The target was holo-[acyl-carrier-protein] synthase from Limosilactobacillus reuteri.

Target sequence: MIKGIGIDITEIERVKKAATAHSQFIQHVLTPTELEQYSQFSGQRSVEYLAGRWSLKESFAKAYGTGIGANLGFHDIEIIDNQYGAPIVTKSPYNGNAHASVSHTATLVMTEVILESENK

Starting binder sequence: SARDRAFDRMFEIMGETAARLRRLLEAAGLSEGEVDRRVKNAERDLMRFVLDYIMAEDPPPADEALRRFERFAASFLQ

A model of the two together, with the target as the first chain:
């Protein structure tokens, strides 16, 4: 049973500008583990990774129904690319199955998170 | 830009607010663990405001955004 769905569209250039101007932006959005993956990328790929994670966490918050805030921060959600480059939710407050997908154009990233009920 | 300068100033205020909150809670006799928890929660809330501001499509004017942030940060020091 699907318990929540969230989508988000984020301008990649806005993320790039924030990250370039303020290194603390990156560290506050990404968990330490995500930061390790991020550091393996450079140029446009690193910006796409960062924008994807920002957008995925917004999508998660919408699916979860609480928004990002006092009880759900950016570091409470961790999404790691597997060996095939697919985003896997590895840490979250949700006790069921969380599914993530990322797509982007040259200028936009679009993400979706689906929360499913825990299997019996 | 004025938006970038406001963003930088918000980070400074956040750091100052966290340091002042820590001192107040220590003076009130809270345990180190409870102080750490309360400061971390405040930093999380302050950071969300800052990130929402820089990522907004139609943000308020920079000076107004900064005034709103200053009031929000001050609320943690009640």
């Amino acid at each position: 049973m699907i318990k929540g769905i969230g989508i988000d569209i984020t301008e990649i250039e806005r993320v790039k500008k924030a990250a370039t101007a303020h290194s603390q932006f990156i560290q506050h959005v990404l968990t330490p583990t995500e930061l390790e993956q991020y550091s393996q990328f450079s140029g446009q790929r690193s910006v796409e990774y960062l924008a994807g994670r920002w957008s995925l966490k917004e999508s998660f918050a919408k699916a979860y129904g609480t928004g990002i805030g006092a009880n759900l921060g950016f570091h409470d959600i961790e999404i790691i690319d597997n060996q095939y480059g697919a985003p896997i939710v590895t840490k979250s407050p949700y006790n069921g199955n969380a599914h993530a997908s990322v797509s982007h154009t040259a200028t936009l990233v679009m993400t979706e998170v689906i929360l499913e009920s825990e299997n019996k | 830009s004025a938006r970038d300068r406001a963003f930088d100033r918000m980070f400074e205020i956040m750091g100052e607010t966290a340091a002042r909150l820590r001192r107040l809670l220590e003076a009130a006799g809270l345990s180190e663990g409870e102080v750490d928890r309360r400061v971390k929660n405040a930093e999380r809330d302050l950071m969300r405001f800052v990130l929402d501001y820089i990522m907004a499509e139609d943000p308020p004017p920079a000076d107004e955004a900064l005034r709103r942030f200053e009031r929000f940060a001050a609320s943690f020091l009640q």

Every structure and every effect on binding described here was predicted by computation, and none was measured.

## Variant 1: R48K/L51F

R48K/L51F ranked level with the starting design, which remained the template. In the binder's second helix, R48 had formed a salt bridge with target E58, whereas lysine hydrogen-bonded to the backbone of target I68. F51 kept leucine's contacts with target F25 and W54 but traded F74 for H28. Binder R44 also lost its salt bridge to target D76, so gains and losses may have cancelled.

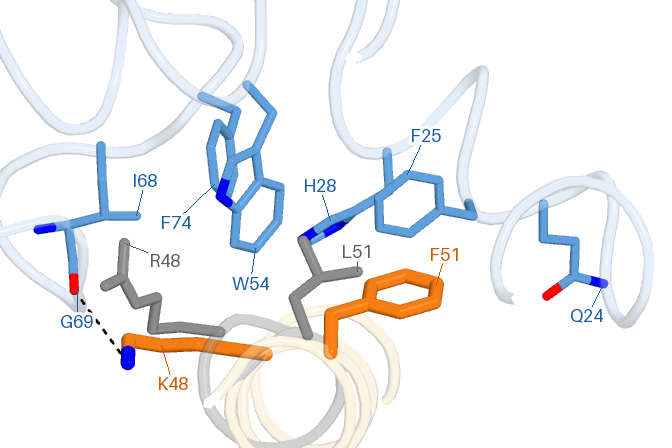
R48K/L51F near target F25, H28, W54 and I68, with old side chains gray, new ones orange and target residues blue. Here and below, any dashes link polar atoms that lie close in one sampled model; only those that persist from model to model count as bonds in the text.

## Variant 2: F7L/N41S

With F7L/N41S, computed binding went up sharply, and this became the template. N41 had no stable partner, but serine hydrogen-bonded to the backbone of target A70, and nearby binder R44 settled against target A70 and L72. In the first helix, L7 kept target H22 and gave up F25. A closer fit to the A70 loop is a plausible cause, though neither change was tested alone.

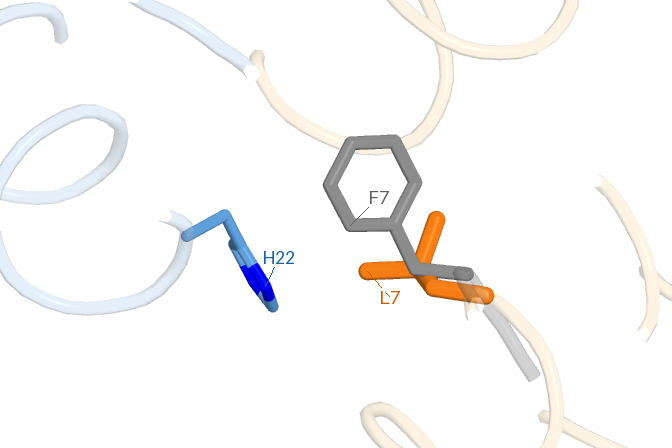
F7L beside target H22, with the old binder laid onto the new pose.

## Variant 3: D45Y/M55Y

D45Y/M55Y ranked far lower than the template. D45 had hydrogen-bonded to the backbone of target A70, and M55 had nestled among target R14, V15, F25 and W54. The variant could not be placed reliably, so its contacts are unknown. A rigid, polar-tipped ring may fit poorly where flexible methionine sat.

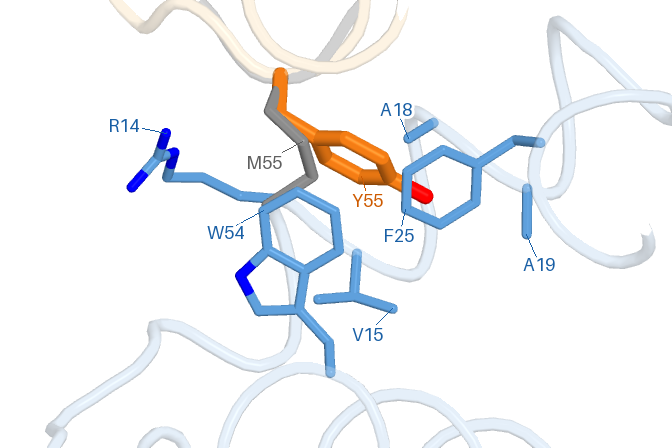
M55Y among target R14, V15, F25 and W54, with the variant laid onto the earlier design's pose.

## Variant 4: D45F/M47L

The D45F/M47L variant was predicted to bind more weakly. L47 lay against target H28, as methionine had, and F45 still touched target A70. However, the hydrogen bonds from binder positions 45 and 41 to the A70 backbone were both gone, suggesting that the ring disturbed the fit against this loop.

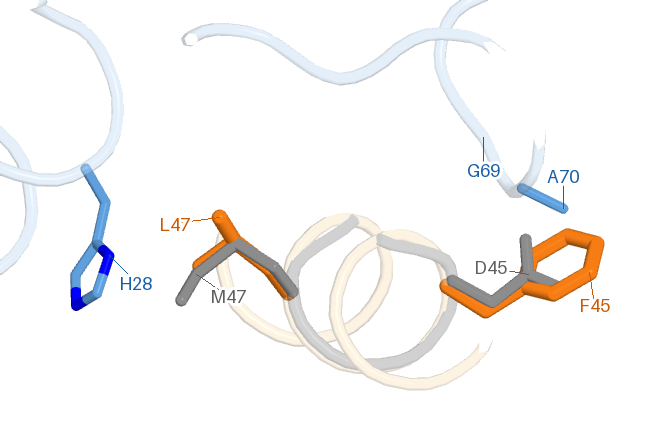
D45F/M47L with target H28, G69 and A70.

## Variant 5: D45W/I54S

Computed binding went down with D45W/I54S. Tryptophan covered target G69 and A70, again at the expense of the hydrogen bonds from binder positions 41 and 45. S54 kept target F25 but no longer reached A18 or H22. New contacts elsewhere, including binder L51 with target V29, apparently did not compensate.

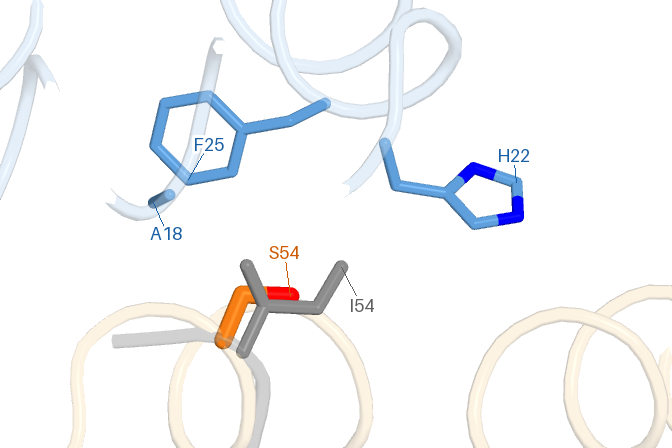
I54S with target A18, H22 and F25.

## Variant 6: D45A

D45A alone ranked higher and was carried forward. Alanine stayed against target A70 while giving up aspartate's hydrogen bond to its backbone, so that bond was dispensable. A carboxylate is costly to strip of water, and a small neutral side chain probably sits more comfortably against this uncharged stretch of loop.

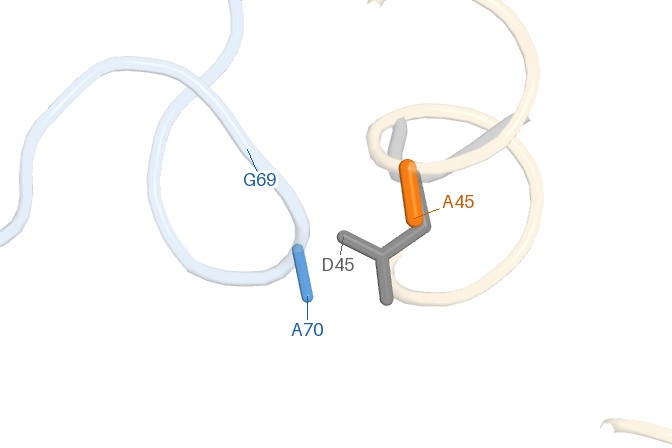
D45A beside target G69 and A70.

## Variant 7: R44H/L51H

R44H/L51H was predicted to bind far more weakly. H44 moved its backbone hydrogen bond from target A70 to G73 and lost the salt bridge to target D76, which binder K40 took over. H51 kept leucine's neighbours, target F25, W54 and F74. Burying a polar ring among these aromatics is a likely penalty, although the pair does not isolate it.

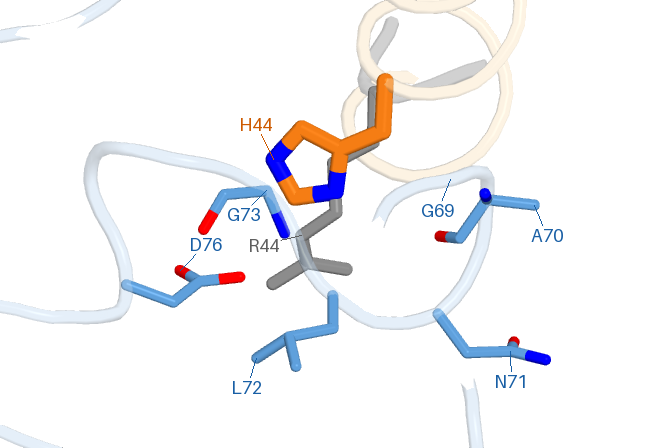
R44H along the target's G69 to G73 loop and D76.

## Variant 8: D8N/M55I

D8N/M55I left computed binding essentially unchanged, and the template stayed. D8 had only grazed target H22, and asparagine found no lasting partner. I55 held on to target R14, F25 and W54, exchanged V15 for A18, and made a backbone hydrogen bond to R14. This pocket seems to accept another aliphatic side chain of similar size.

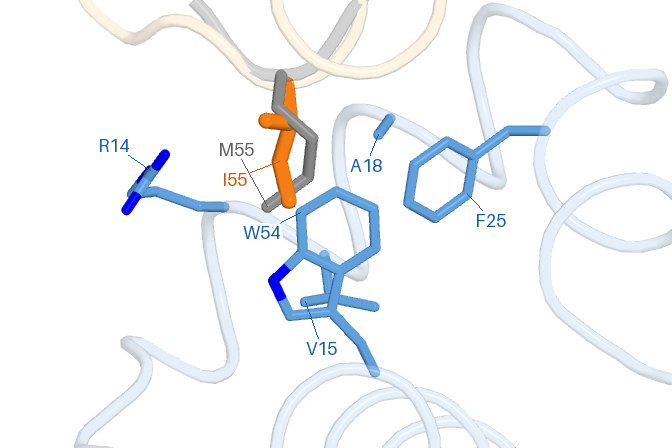
M55I among target R14, V15, A18, F25 and W54.

## Variant 9: D4K/M47E

The D4K/M47E variant was predicted to bind more tightly and became the template. Glutamate preserved methionine's packing against target H28 and added a hydrogen bond to it, while binder L51 also reached H28. Position 4 remained peripheral, brushing target H22 instead of A21. Pairing a carboxylate with histidine is the more visible explanation, but K4 may have contributed.

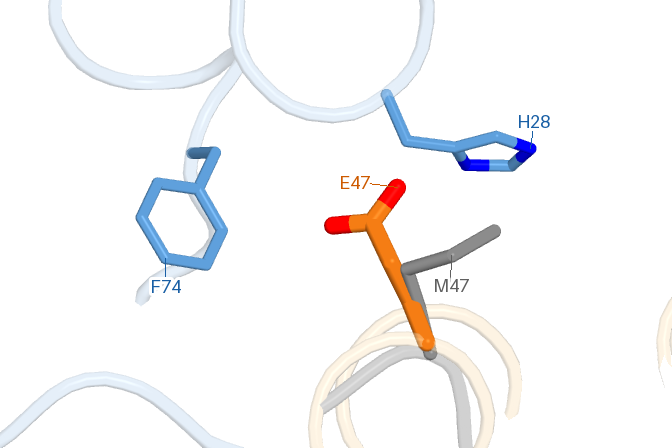
M47E with target H28 and F74.

## Variant 10: R3I/E57A

R3I/E57A made no real difference to the ranking. R3 had only skimmed target A21, and isoleucine made no stable contact. In the binder loop, A57 removed a negative charge near target E11 but also most of the packing against target R14. Those effects may have offset each other, or both may be minor.

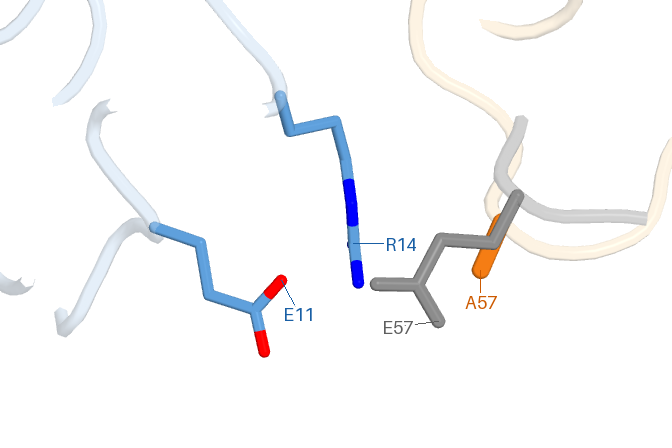
E57A near target E11 and R14.

## Variant 11: M55F

On its own, M55F lowered computed binding. Phenylalanine met the same target residues as methionine, R14, V15, A18, F25 and W54, and added a backbone hydrogen bond to R14, so the contacts do not explain the loss. Taken with the tyrosine and isoleucine variants, it suggests a pocket shaped for an aliphatic chain rather than a ring.

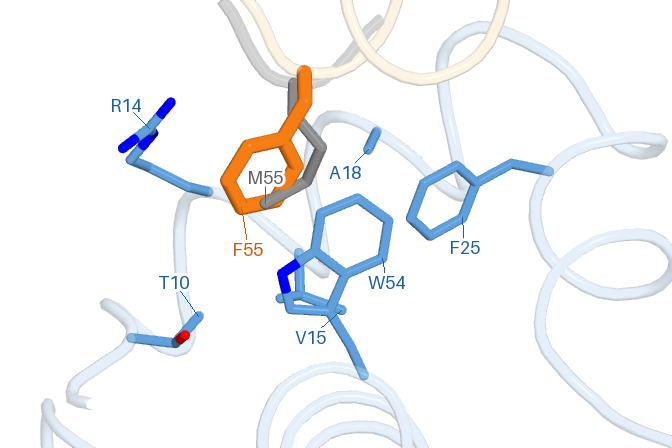
M55F among target R14, V15, A18, F25 and W54.

## Variant 12: F11V/E47R

F11V/E47R ranked much lower. Binder F11 had spanned target H22, Q24 and H28, whereas valine reached only Q24, and binder D8 lost its hydrogen bond to H22. R47 still lay against target H28 and hydrogen-bonded to it. Lost coverage at position 11 is the obvious suspect, though the charge reversal could also matter.

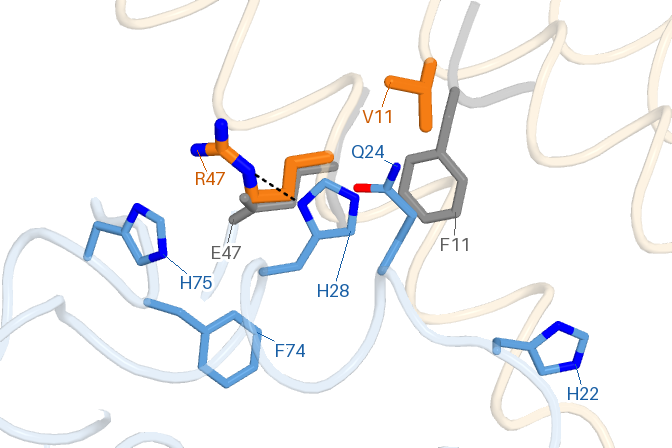
F11V/E47R with target H22, Q24, H28, F74 and H75.

## Variant 13: F11E

F11E was predicted to bind about as well as the template and was not kept. Glutamate covered target H22, Q24 and H28, as the ring had, and hydrogen-bonded to both histidines, while binder D8 let go of H22. Reach across this polar patch appears to matter more than aromatic character.

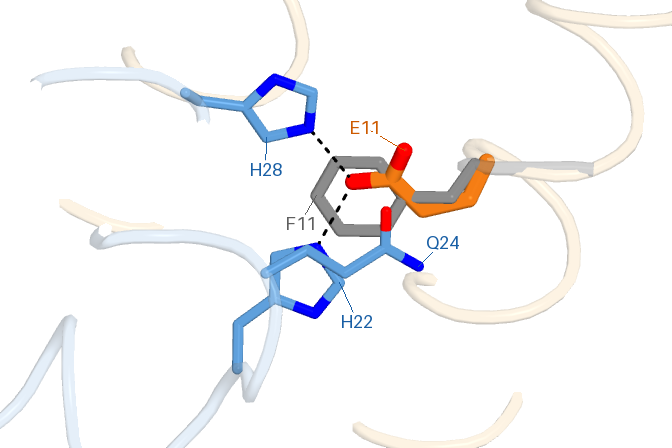
F11E facing target H22, Q24 and H28.

## Variant 14: A45T

Computed binding held steady with A45T. Alanine had rested against target A70, while threonine made only glancing contact with G69 and A70, and binder R44 picked up target N71. There seems to be room for a slightly larger neutral residue here, but no reward for it.

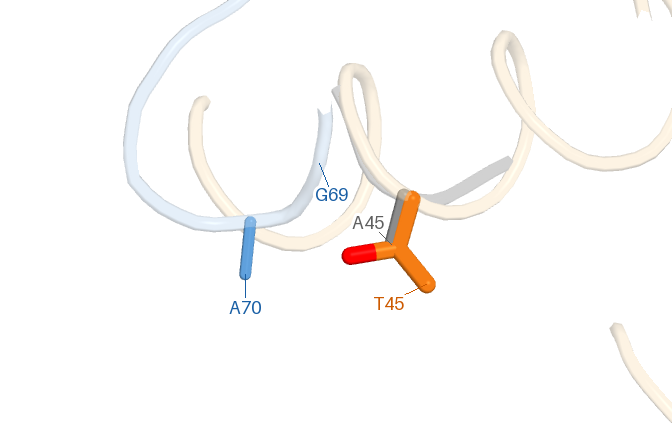
A45T beside target G69 and A70.

## Variant 15: R48M/L51F

R48M/L51F ranked below the template. Methionine stayed against target I68 but could not replace the salt bridge to target E58. F51 kept leucine's partners and added target V29, while binder M55 lost target A18. F51 had been tolerated alongside K48, which also lacked the bridge, so a positive or hydrogen-bonding group at 48 may be what counts, although the templates differed.

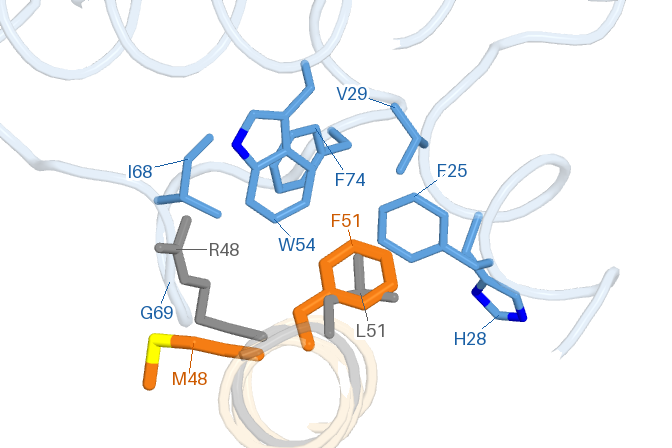
R48M/L51F with target F25, H28, V29, W54, I68 and F74.

## Variant 16: F11I/M14Q

With F11I/M14Q, computed binding fell steeply. Isoleucine lost target H22 and H28 and scarcely reached Q24. Glutamine gave up the contact that binder M14 had made with H28, and the hydrogen bond from binder D8 to H22 disappeared. As with valine, a short branched residue at 11 probably left this patch poorly covered, and Q14 may have added to the loss.

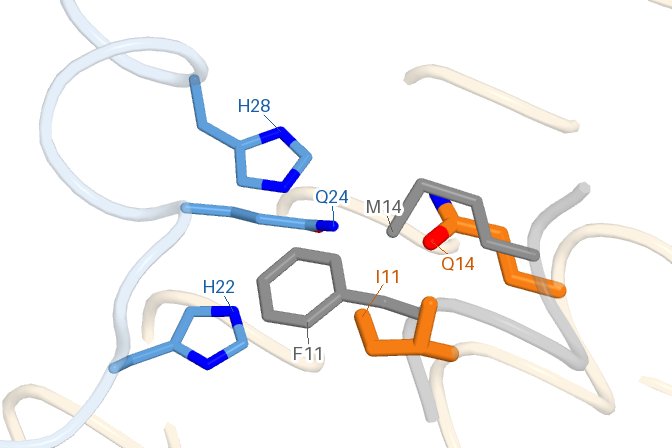
F11I/M14Q facing target H22, Q24 and H28.

## Variant 17: R44H/A45L

R44H/A45L ranked on a par with the template. H44 reproduced arginine's contacts with target A70, L72 and G73, and binder K40 again took over target D76. L45 lay across target G69 and A70, while binder S41 lost its hydrogen bond. Since histidine was tolerated at 44 here, L51H looks the likelier cause of the drop in variant 7.

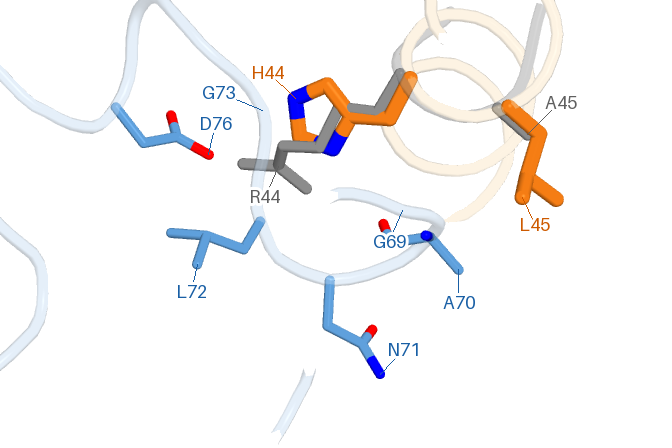
R44H/A45L along the target's G69 to G73 loop and D76.

## Variant 18: K4Y/F11Y

Weaker binding was predicted for K4Y/F11Y. Y4 leaned on target H22, which lysine had only brushed, and Y11 retained phenylalanine's contacts with target H22, Q24 and H28. Binder L51 slipped off H28, but otherwise the contacts offer little explanation, and either tyrosine could be responsible.

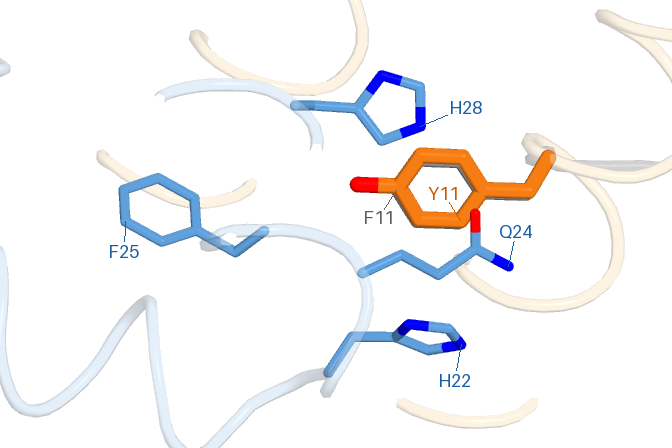
F11Y with target H22, Q24, F25 and H28.

## Variant 19: I54S

I54S alone left the ranking about where it was. Serine touched target A18 and F25, as isoleucine had, so hydrophobic bulk seems unnecessary here. That points toward D45W as the liability in variant 5, albeit on an earlier template.

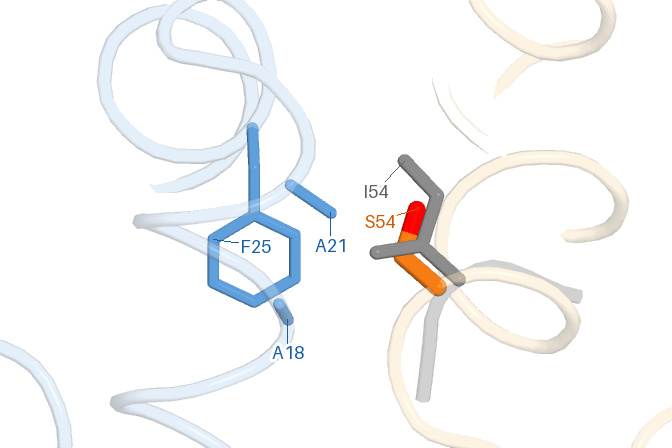
I54S with target A18, A21 and F25.

## The final design

The best design was variant 9, which carried D4K/F7L/N41S/D45A/M47E and ranked far higher than the start, with a confidently predicted interface.

Final sequence: SARKRALDRMFEIMGETAARLRRLLEAAGLSEGEVDRRVKSAERALERFVLDYIMAEDPPPADEALRRFERFAASFLQ

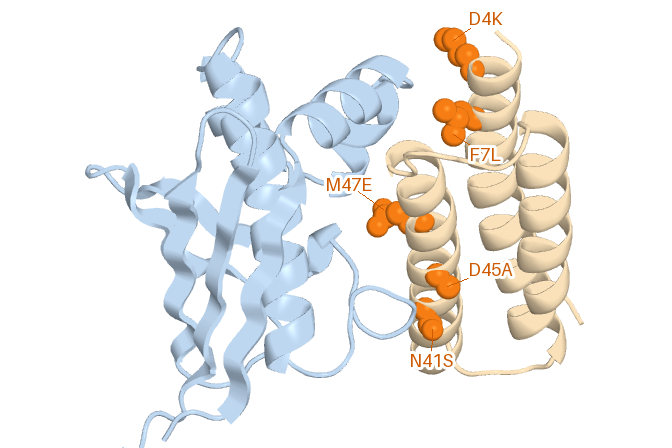
The whole final complex, with the target pale blue, the binder pale orange and side chains that differ from the start as orange spheres.

The predictions favor an aliphatic core, with binder L51 and M55 against the hydrophobic surface around target F25 and W54. Isoleucine appears acceptable at 55, but aromatic rings there, and probably histidine at 51, are best avoided. Neighbouring binder position 54 is more forgiving.

At target H22, Q24 and H28, they favor a residue at binder position 11 that spans the patch, either phenylalanine or glutamate, supported by M14 and a hydrogen-bonding E47. Variants with valine or isoleucine at 11 ranked far lower, though each carried a second change.

Along the target's I68 to G73 loop, the favored arrangement has binder S41 bonding to the backbone and a small neutral residue at 45. Alanine outranked aspartate there, threonine and leucine were tolerated, and every variant with an aromatic at 45 ranked lower. Finally, the predictions favor keeping positive side chains near the target's acids, with binder R48 toward E58, and R44 or K40 toward D76.